# Designing a minibinder against a glyoxalase

The target is a glyoxalase from Actinomycetota, possibly a single domain of the full protein.

Target sequence: MVMPIPDGYPQLVAYLTVRDGNAAIDFYRRALGAKEIERHTLPDGRIAHAQIQLGAAVVMISDELPGLPAPATLGGTAVTLYLFVNDVDEVFAAALEAGATALRPVQDAPFGDRTGQILDPYGHRWSIATHVEDVDPAELDRRMGTA

Starting minibinder, 94 residues: SDYTRTTTVRKKGGKLRVSVTVRDDETGETVEVAEDEIDEDASDEEIEEFAQEIREKAQEKLPDVLEKDPFLKRSLSFLRDILLNMLFLVLGRR

Backbone model:
């Protein structure tokens, strides 16, 4: 029986295009603790399709293919991936160690997340966060209104 | 998933050779669950049938493992479509 939404997959999955898919998978494993699920390799060594697991989430990855440019080709990306982790200080440090660039240092944000932002070596942007405080909308309005 | 699934497509001598392997992530042991080749000049219909046969071979190889790992089971069910996209890309047909 075919399930329309496959078991074990969230309904929405990011699909990242990169240059050098093999290196990117290794980076996500070291930096973000990703677990490799599958990898499909073309004759020239490029990744046609791969999947990694980040906790409960799945992220799909490919090398550049016809009509699918990476951020390095486009000159950027409009998407920021927001990743909740148990300890943002550890994950952020590991990401920098693995080659990411810090865009914003880890700080406590008014909305209750301890969060920092990186640009990974493949041009994808990640906010990495640990939720540390539940802030209701009225309190958030007060924090943003008085700033 | 405790298993990593890998598909490799290689060109050799006017043929495309496909290998599908499953690796036990704990032991490092690898099983080739399907391997076959098809001529580069095969028709689109022959390529579609070839991809279907590769998926069927892979699904039959490790029945006990497939029952224990839902990611692996589901990954092999998508294999036909992934492989078709790879083969047509390599051949410049789609």
């Amino acid at each position: 029986m075919v399930m329309p939404i496959p078991d074990g997959y969230p309904q929405l999955v990011a699909y990242l295009t990169v240059r050098d898919g093999n290196a990117a998978i290794d980076f996500y494993r070291r930096a973000l603790g990703a677990k490799e699920i599958e990898r499909h390799t073309l004759p020239d060594g490029r990744i046609a399709h791969a999947q990694i697991q980040l906790g409960a989430a799945v992220v799909m990855i490919s090398d550049e293919l016809p009509g699918l440019p990476a951020p390095a080709t486009l000159g950027g990306t409009a998407v920021t991936l927001y990743l909740f982790v148990n300890d943002v200080d550890e994950v952020f440090a590991a990401a920098l160690e693995a080659g990411a660039t810090a865009l914003r240092p880890v700080q406590d944000a008014p909305f209750g997340d301890r969060t920092g932002q990186i640009l990974d070596p493949y041009g994808h942007r990640w906010s990495i966060a640990t939720h540390v405080e539940d802030v209701d909308p009225a309190e958030l309005d007060r924090r943003m209104g008085t700033a | 998933s405790d298993y990593t699934r890998t598909t490799t497509v290689r060109k050799k001598g006017g043929k495309l050779r496909v290998s599908v392997t499953v690796r036990d992530d704990e032991t490092g042991e690898t099983v080739e669950v399907a391997e076959d080749e098809i001529d580069e000049d095969a028709s689109d219909e022959e390529i579609e049938e070839f991809a279907q046969e590769i998926r069927e071979k892979a699904q039959e190889k490790l029945p006990d493992v497939l029952e224990k790992d839902p990611f692996l089971k589901r990954s092999l069910s998508f294999l036909r479509d992934i492989l078709l996209n790879m083969l047509f890309l390599v051949l410049g047909r789609r």

The site centers on the target strand running from Lys35 to Thr41, together with neighboring strands and the loops around Tyr9, Pro43 and Leu65. The binder's first strand pairs with this target strand through backbone hydrogen bonds, and its third helix lies across the adjacent surface.

All structures and changes in binding described here are computed, not measured. Each design is compared with the template, meaning the best design up to that point. Edits are always in the binder.

## 1. T6R

What happens when a threonine in the pairing strand becomes arginine?

Prediction: T6R is predicted to be beneficial and joins the template. Binder Thr6 only grazes target Arg39, whereas Arg6 rests against it and forms a salt bridge with target Glu36. Binder Asp25 also gains a salt bridge to target Lys35. These gains appear to outweigh placing a positive charge near target Arg29 and Arg39.

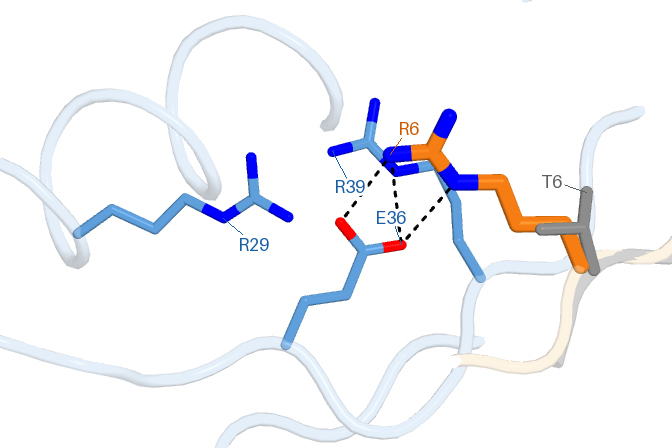
T6R, with the old side chain in gray, the new one in orange, and target Arg29, Glu36 and Arg39 in blue. Throughout, dashed lines are the polar contacts of just the one model drawn; the text goes by what most predictions agree on, which may be fewer bonds.

## 2. V9A

What does a smaller side chain do farther along the strand?

Prediction: V9A is predicted to be deleterious, so the template keeps valine. Alanine retains the backbone pairing with target Thr41 and the contact with target Pro43, but binder Met86 loses touch with Thr41. Valine's branched shape may support the strand and nearby packing, though its own contacts do not explain the difference.

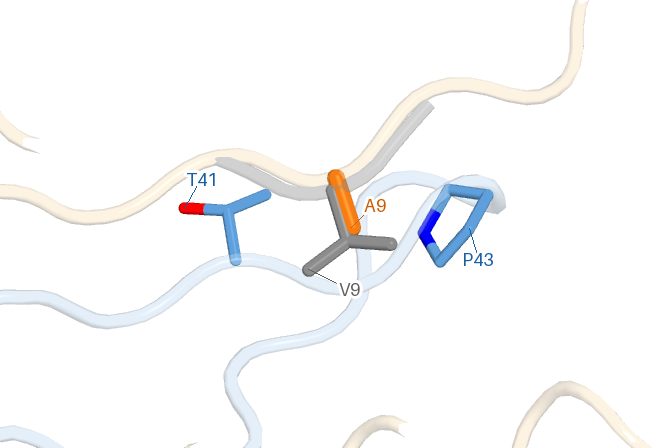
V9A beside target Thr41 and Pro43.

## 3. D2N/I82L

What if a loop loses a charge while a helix isoleucine becomes leucine?

Prediction: D2N/I82L is predicted to be neutral and is not kept. Binder Asp2 has a salt bridge with target Lys35, which Asn2 hardly reaches. Leu82 lies against target His40 as isoleucine does, and binder Thr7 gains a backbone hydrogen bond to that histidine. The effects may be small, or they may cancel.

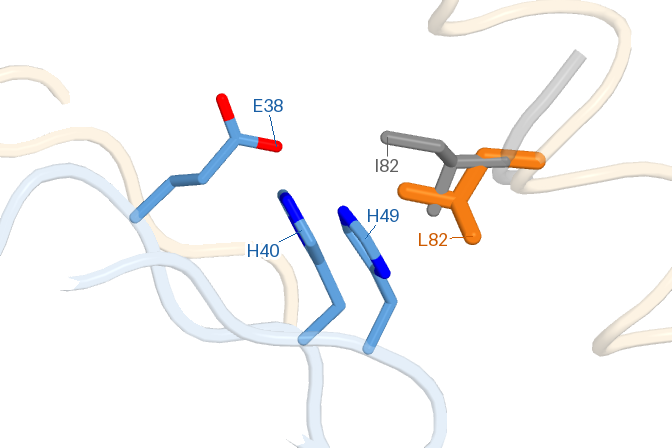
I82L with target Glu38, His40 and His49.

## 4. I82A

How does alanine fare at the same helix position?

Prediction: I82A is predicted to be deleterious, and isoleucine stays. Binder Ile82 packs against target His40, while alanine's methyl group scarcely meets it. The likely cost is lost coverage of the histidine ring.

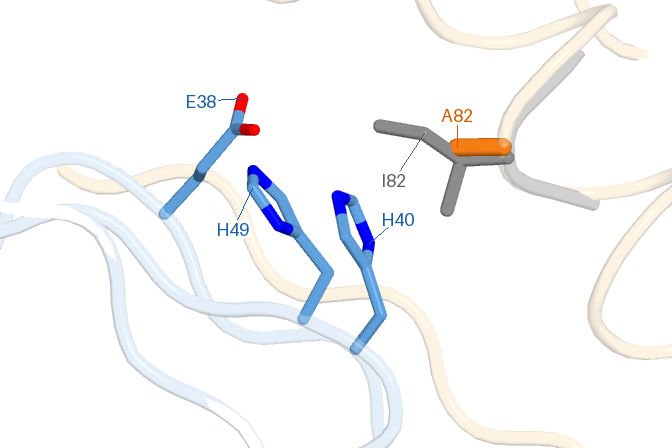
I82A with target Glu38, His40 and His49.

## 5. R10K

Does it matter which positive residue occupies strand position 10?

Prediction: R10K is predicted to be neutral, leaving the template unchanged. Both arginine and lysine merely brush target Pro43, so the swap preserves the charge and alters little at the interface.

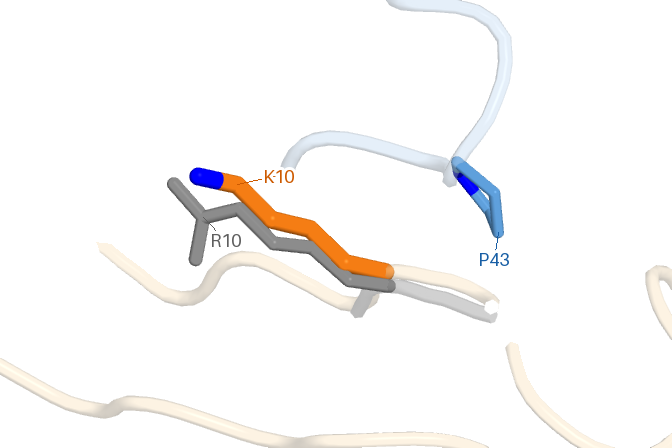
R10K near target Pro43.

## 6. R6Y/T7H

What follows from placing adjacent rings in the pairing strand?

Prediction: R6Y/T7H is predicted to be strongly deleterious and is discarded. In the template, binder Arg6 bridges to target Glu36, while Thr7 pairs with the backbone of target Arg39 and Thr41 and hydrogen-bonds to His40. The edited binder cannot be placed reliably, so its contacts are unknown. Lost charge pairing or crowding could be responsible, and neither edit can be singled out.

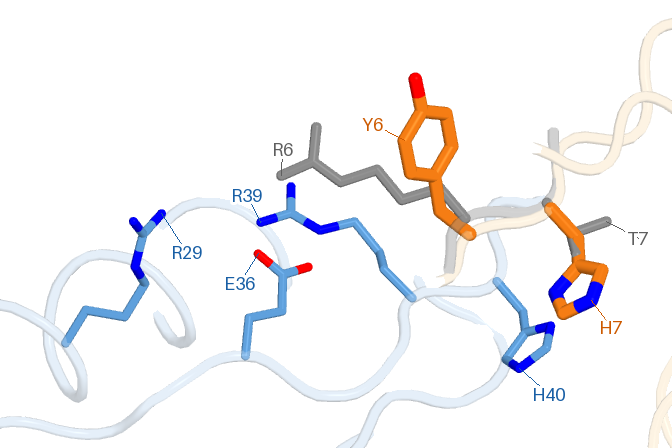
R6Y/T7H with target Arg29, Glu36, Arg39 and His40.

## 7. R6E/R10E

What if two strand arginines become negatively charged?

Prediction: The reversal R6E/R10E is predicted to be deleterious, and both arginines remain. Binder Glu6 puts a like charge beside target Glu36 in place of the salt bridge, and no longer packs against target Arg39. The bridge from binder Asp25 to target Lys35 also disappears. Position 10 stays marginal to target Pro43, making position 6 the likelier cause, although the edits are not separated.

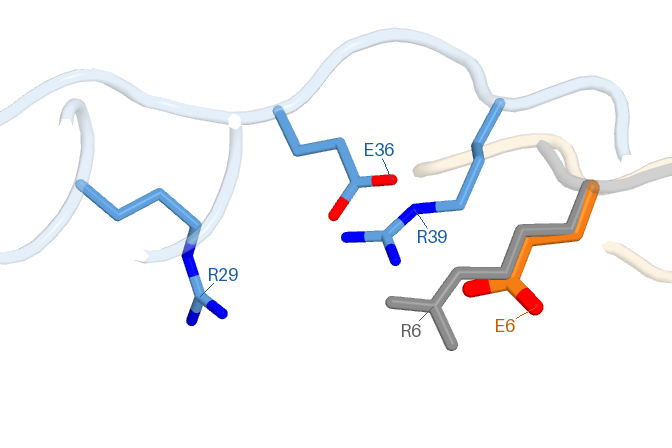
R6E among target Arg29, Glu36 and Arg39.

## 8. V9Q/S75I

How does a more polar strand combine with a more hydrophobic helix?

Prediction: V9Q/S75I is predicted to be strongly deleterious, so the template stands. Binder Val9 normally meets target Pro43, and Ser75 hydrogen-bonds to target Glu38. No dependable arrangement emerges for the edited complex. Isoleucine lacks serine's hydroxyl and glutamine may fit poorly against proline, but their shares of the loss are unknown.

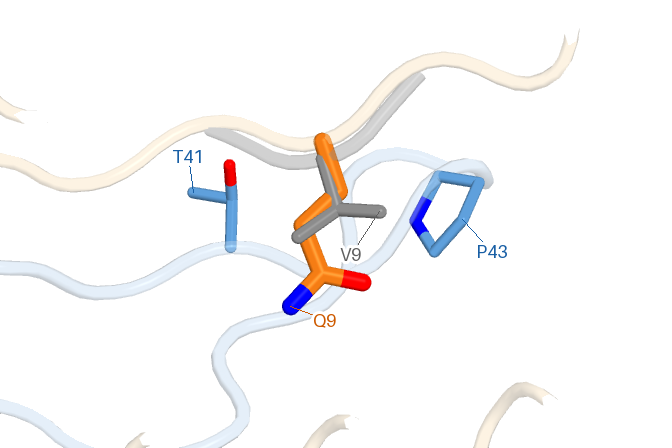
V9Q beside target Thr41 and Pro43.

## 9. I82M

What does a longer, flexible side chain do at position 82?

Prediction: I82M is predicted to be neutral and is not carried forward. Methionine preserves the packing against target His40 and also reaches His49. Read alongside leucine and alanine, this suggests that reaching His40 matters more than exact shape.

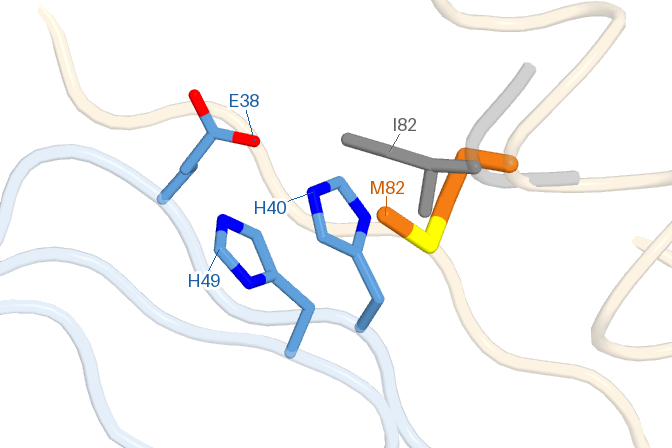
I82M with target Glu38, His40 and His49.

## 10. R5Y/R74H

What happens when rings replace arginines in both strand and helix?

Prediction: R5Y/R74H is predicted to be beneficial, and this design becomes the template. Binder Tyr5 keeps the backbone pairing with target Ile37 and Arg39. It trades arginine's salt bridge to target Glu38 and hydrogen bond to His40 for packing against both.

Binder His74 still lies against target Pro6 and Tyr9, but hydrogen-bonds to Tyr9 instead of the Asp7 backbone. Binder Pro70 gains contact with target Asp7 and Gly8, while binder Thr4 loses its hydrogen bond to the target Glu36 backbone. A closer fit to the loop may help, but either edit could supply the gain.

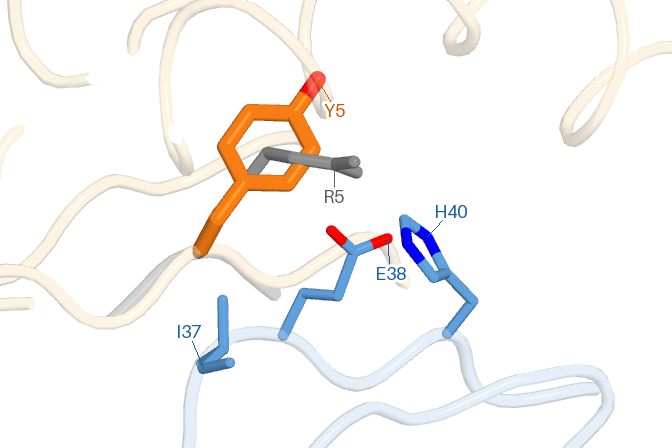
R5Y with target Ile37, Glu38 and His40.

## 11. T7S

What is the effect of removing a methyl group at strand position 7?

Prediction: T7S is predicted to be neutral, and threonine is retained. Serine keeps the backbone pairing and the hydrogen bond to target His40, but stops packing against that ring. Binder Asp2 and Met86 also lose their respective contacts with target Lys35 and Thr41. The hydrogen bonds seem to matter more here than the methyl group.

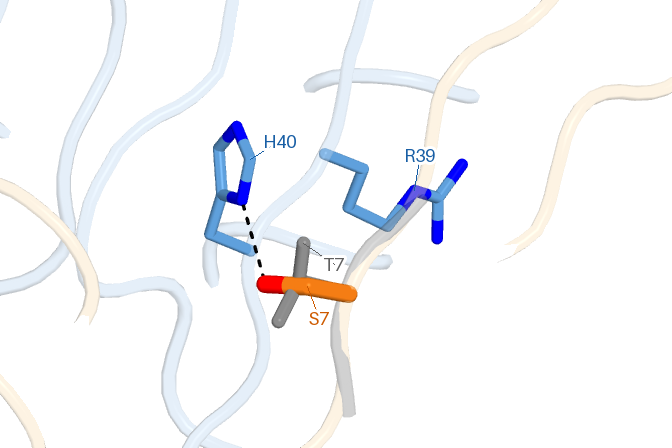
T7S beside target Arg39 and His40.

## 12. F71L/S75I

How do aliphatic side chains fare at helix positions 71 and 75?

Prediction: The pair F71L/S75I is predicted to be deleterious and is dropped. Binder Phe71 nestles among target Gly8, Tyr9, Ile37, Gln53 and Val58, whereas leucine reaches only Gly8 and Tyr9. Ile75 replaces a hydrogen bond to target Glu38 with a nonpolar contact. Binder Pro70 also loses target Gly8, and binder His74 loses its hydrogen bond to Tyr9. Reduced packing and a carboxylate deprived of a partner are both plausible costs.

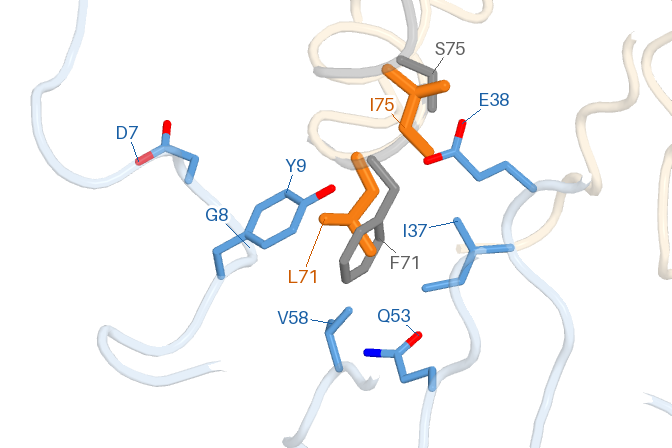
F71L/S75I with target Gly8, Tyr9, Ile37, Glu38, Gln53 and Val58.

## 13. Y5L/N85F

What if the strand gives up a ring and the helix acquires one?

Prediction: Y5L/N85F is predicted to be beneficial, and both edits enter the template. Binder Leu5 maintains the backbone pairing and contact with target Glu38, though not His40. Asn85 has no stable target partner, while Phe85 reaches target Leu65. Binder Thr4 also recovers its hydrogen bond to the target Glu36 backbone. The added hydrophobic contact is a plausible explanation, but neither edit is tested alone.

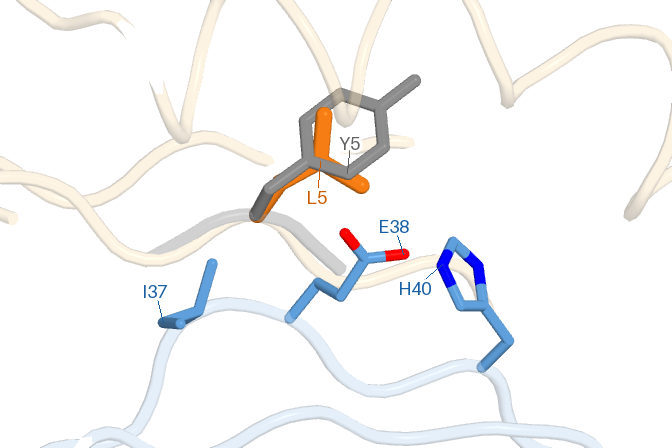
Y5L with target Ile37, Glu38 and His40.

## 14. F78N/I82N

What happens when two hydrophobic helix residues become asparagine?

Prediction: F78N/I82N is predicted to be neutral and is not adopted. Both positions lose contact with target His49, but Asn82 still lies against His40. Binder Phe85 gains target Ala48, while binder Asp2 and Met86 lose target Lys35 and Thr41, respectively. Position 82 apparently tolerates a polar side chain that reaches His40.

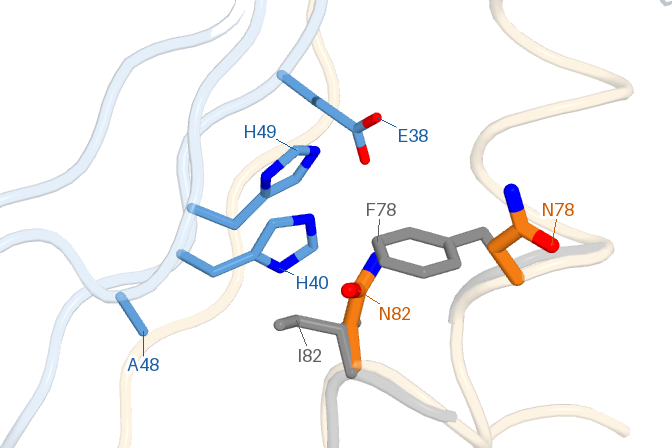
F78N/I82N with target Glu38, His40, Ala48 and His49.

## 15. T8K

What does a positive charge do at strand position 8?

Prediction: T8K is predicted to be neutral, so the template is unchanged. Threonine and lysine both only skim target Thr41. Binder Asp2 loses its bridge to target Lys35 and binder Leu5 its contact with target Glu38, with no evident cost.

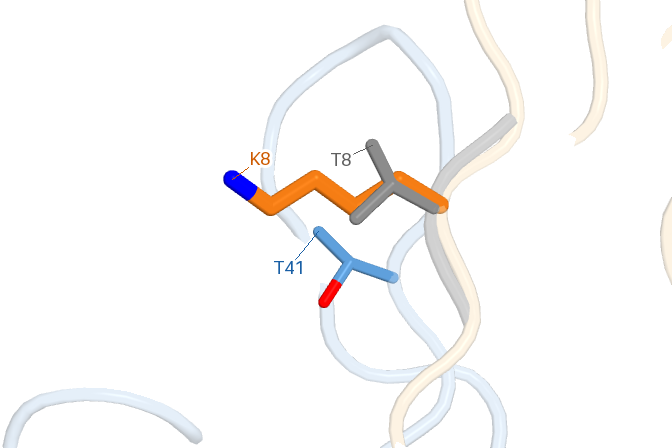
T8K near target Thr41.

## What does this target want from a binder?

Design 13 is the best overall. It carries R5L/T6R/R74H/N85F relative to the start, is predicted to be far better, and has a confidently modelled interface.

Final sequence: SDYTLRTTVRKKGGKLRVSVTVRDDETGETVEVAEDEIDEDASDEEIEEFAQEIREKAQEKLPDVLEKDPFLKHSLSFLRDILLFMLFLVLGRR

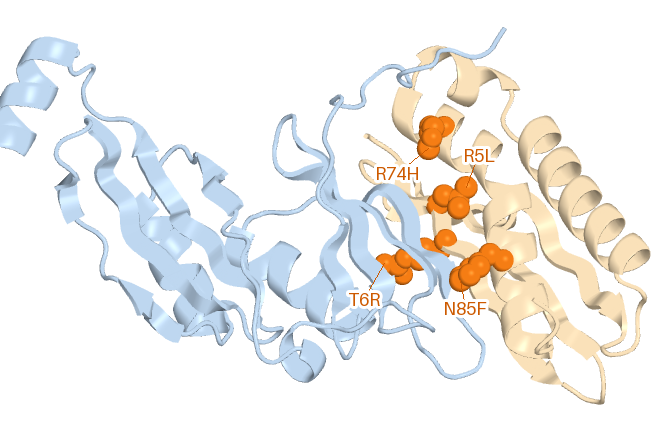
The final complex, with the target in pale blue, the binder in pale orange, and side chains that differ from the start as orange spheres.

The predictions favor a binder strand whose positions 5, 7 and 9 pair with the backbone of target Ile37, Arg39 and Thr41. Along it, they favor arginine at 6 facing target Glu36, a small hydroxyl-bearing residue at 7 for target His40, and valine at 9 against target Pro43. Positions 8 and 10 tolerate lysine.

On the helix, the favored arrangement has Phe71 between target Tyr9, Ile37 and Val58, Ser75 bonding to target Glu38, and enough length at 82 to reach target His40. Binder Met86, Leu89 and Val90 cover the region around target Leu42 and Pro43, though they are never varied. Uncharged packing at 5, histidine at 74 and phenylalanine at 85 are favored as parts of paired edits.

The predictions disfavor alanine at 9 or 82, the pairs R6E/R10E and F71L/S75I, and especially R6Y/T7H and V9Q/S75I.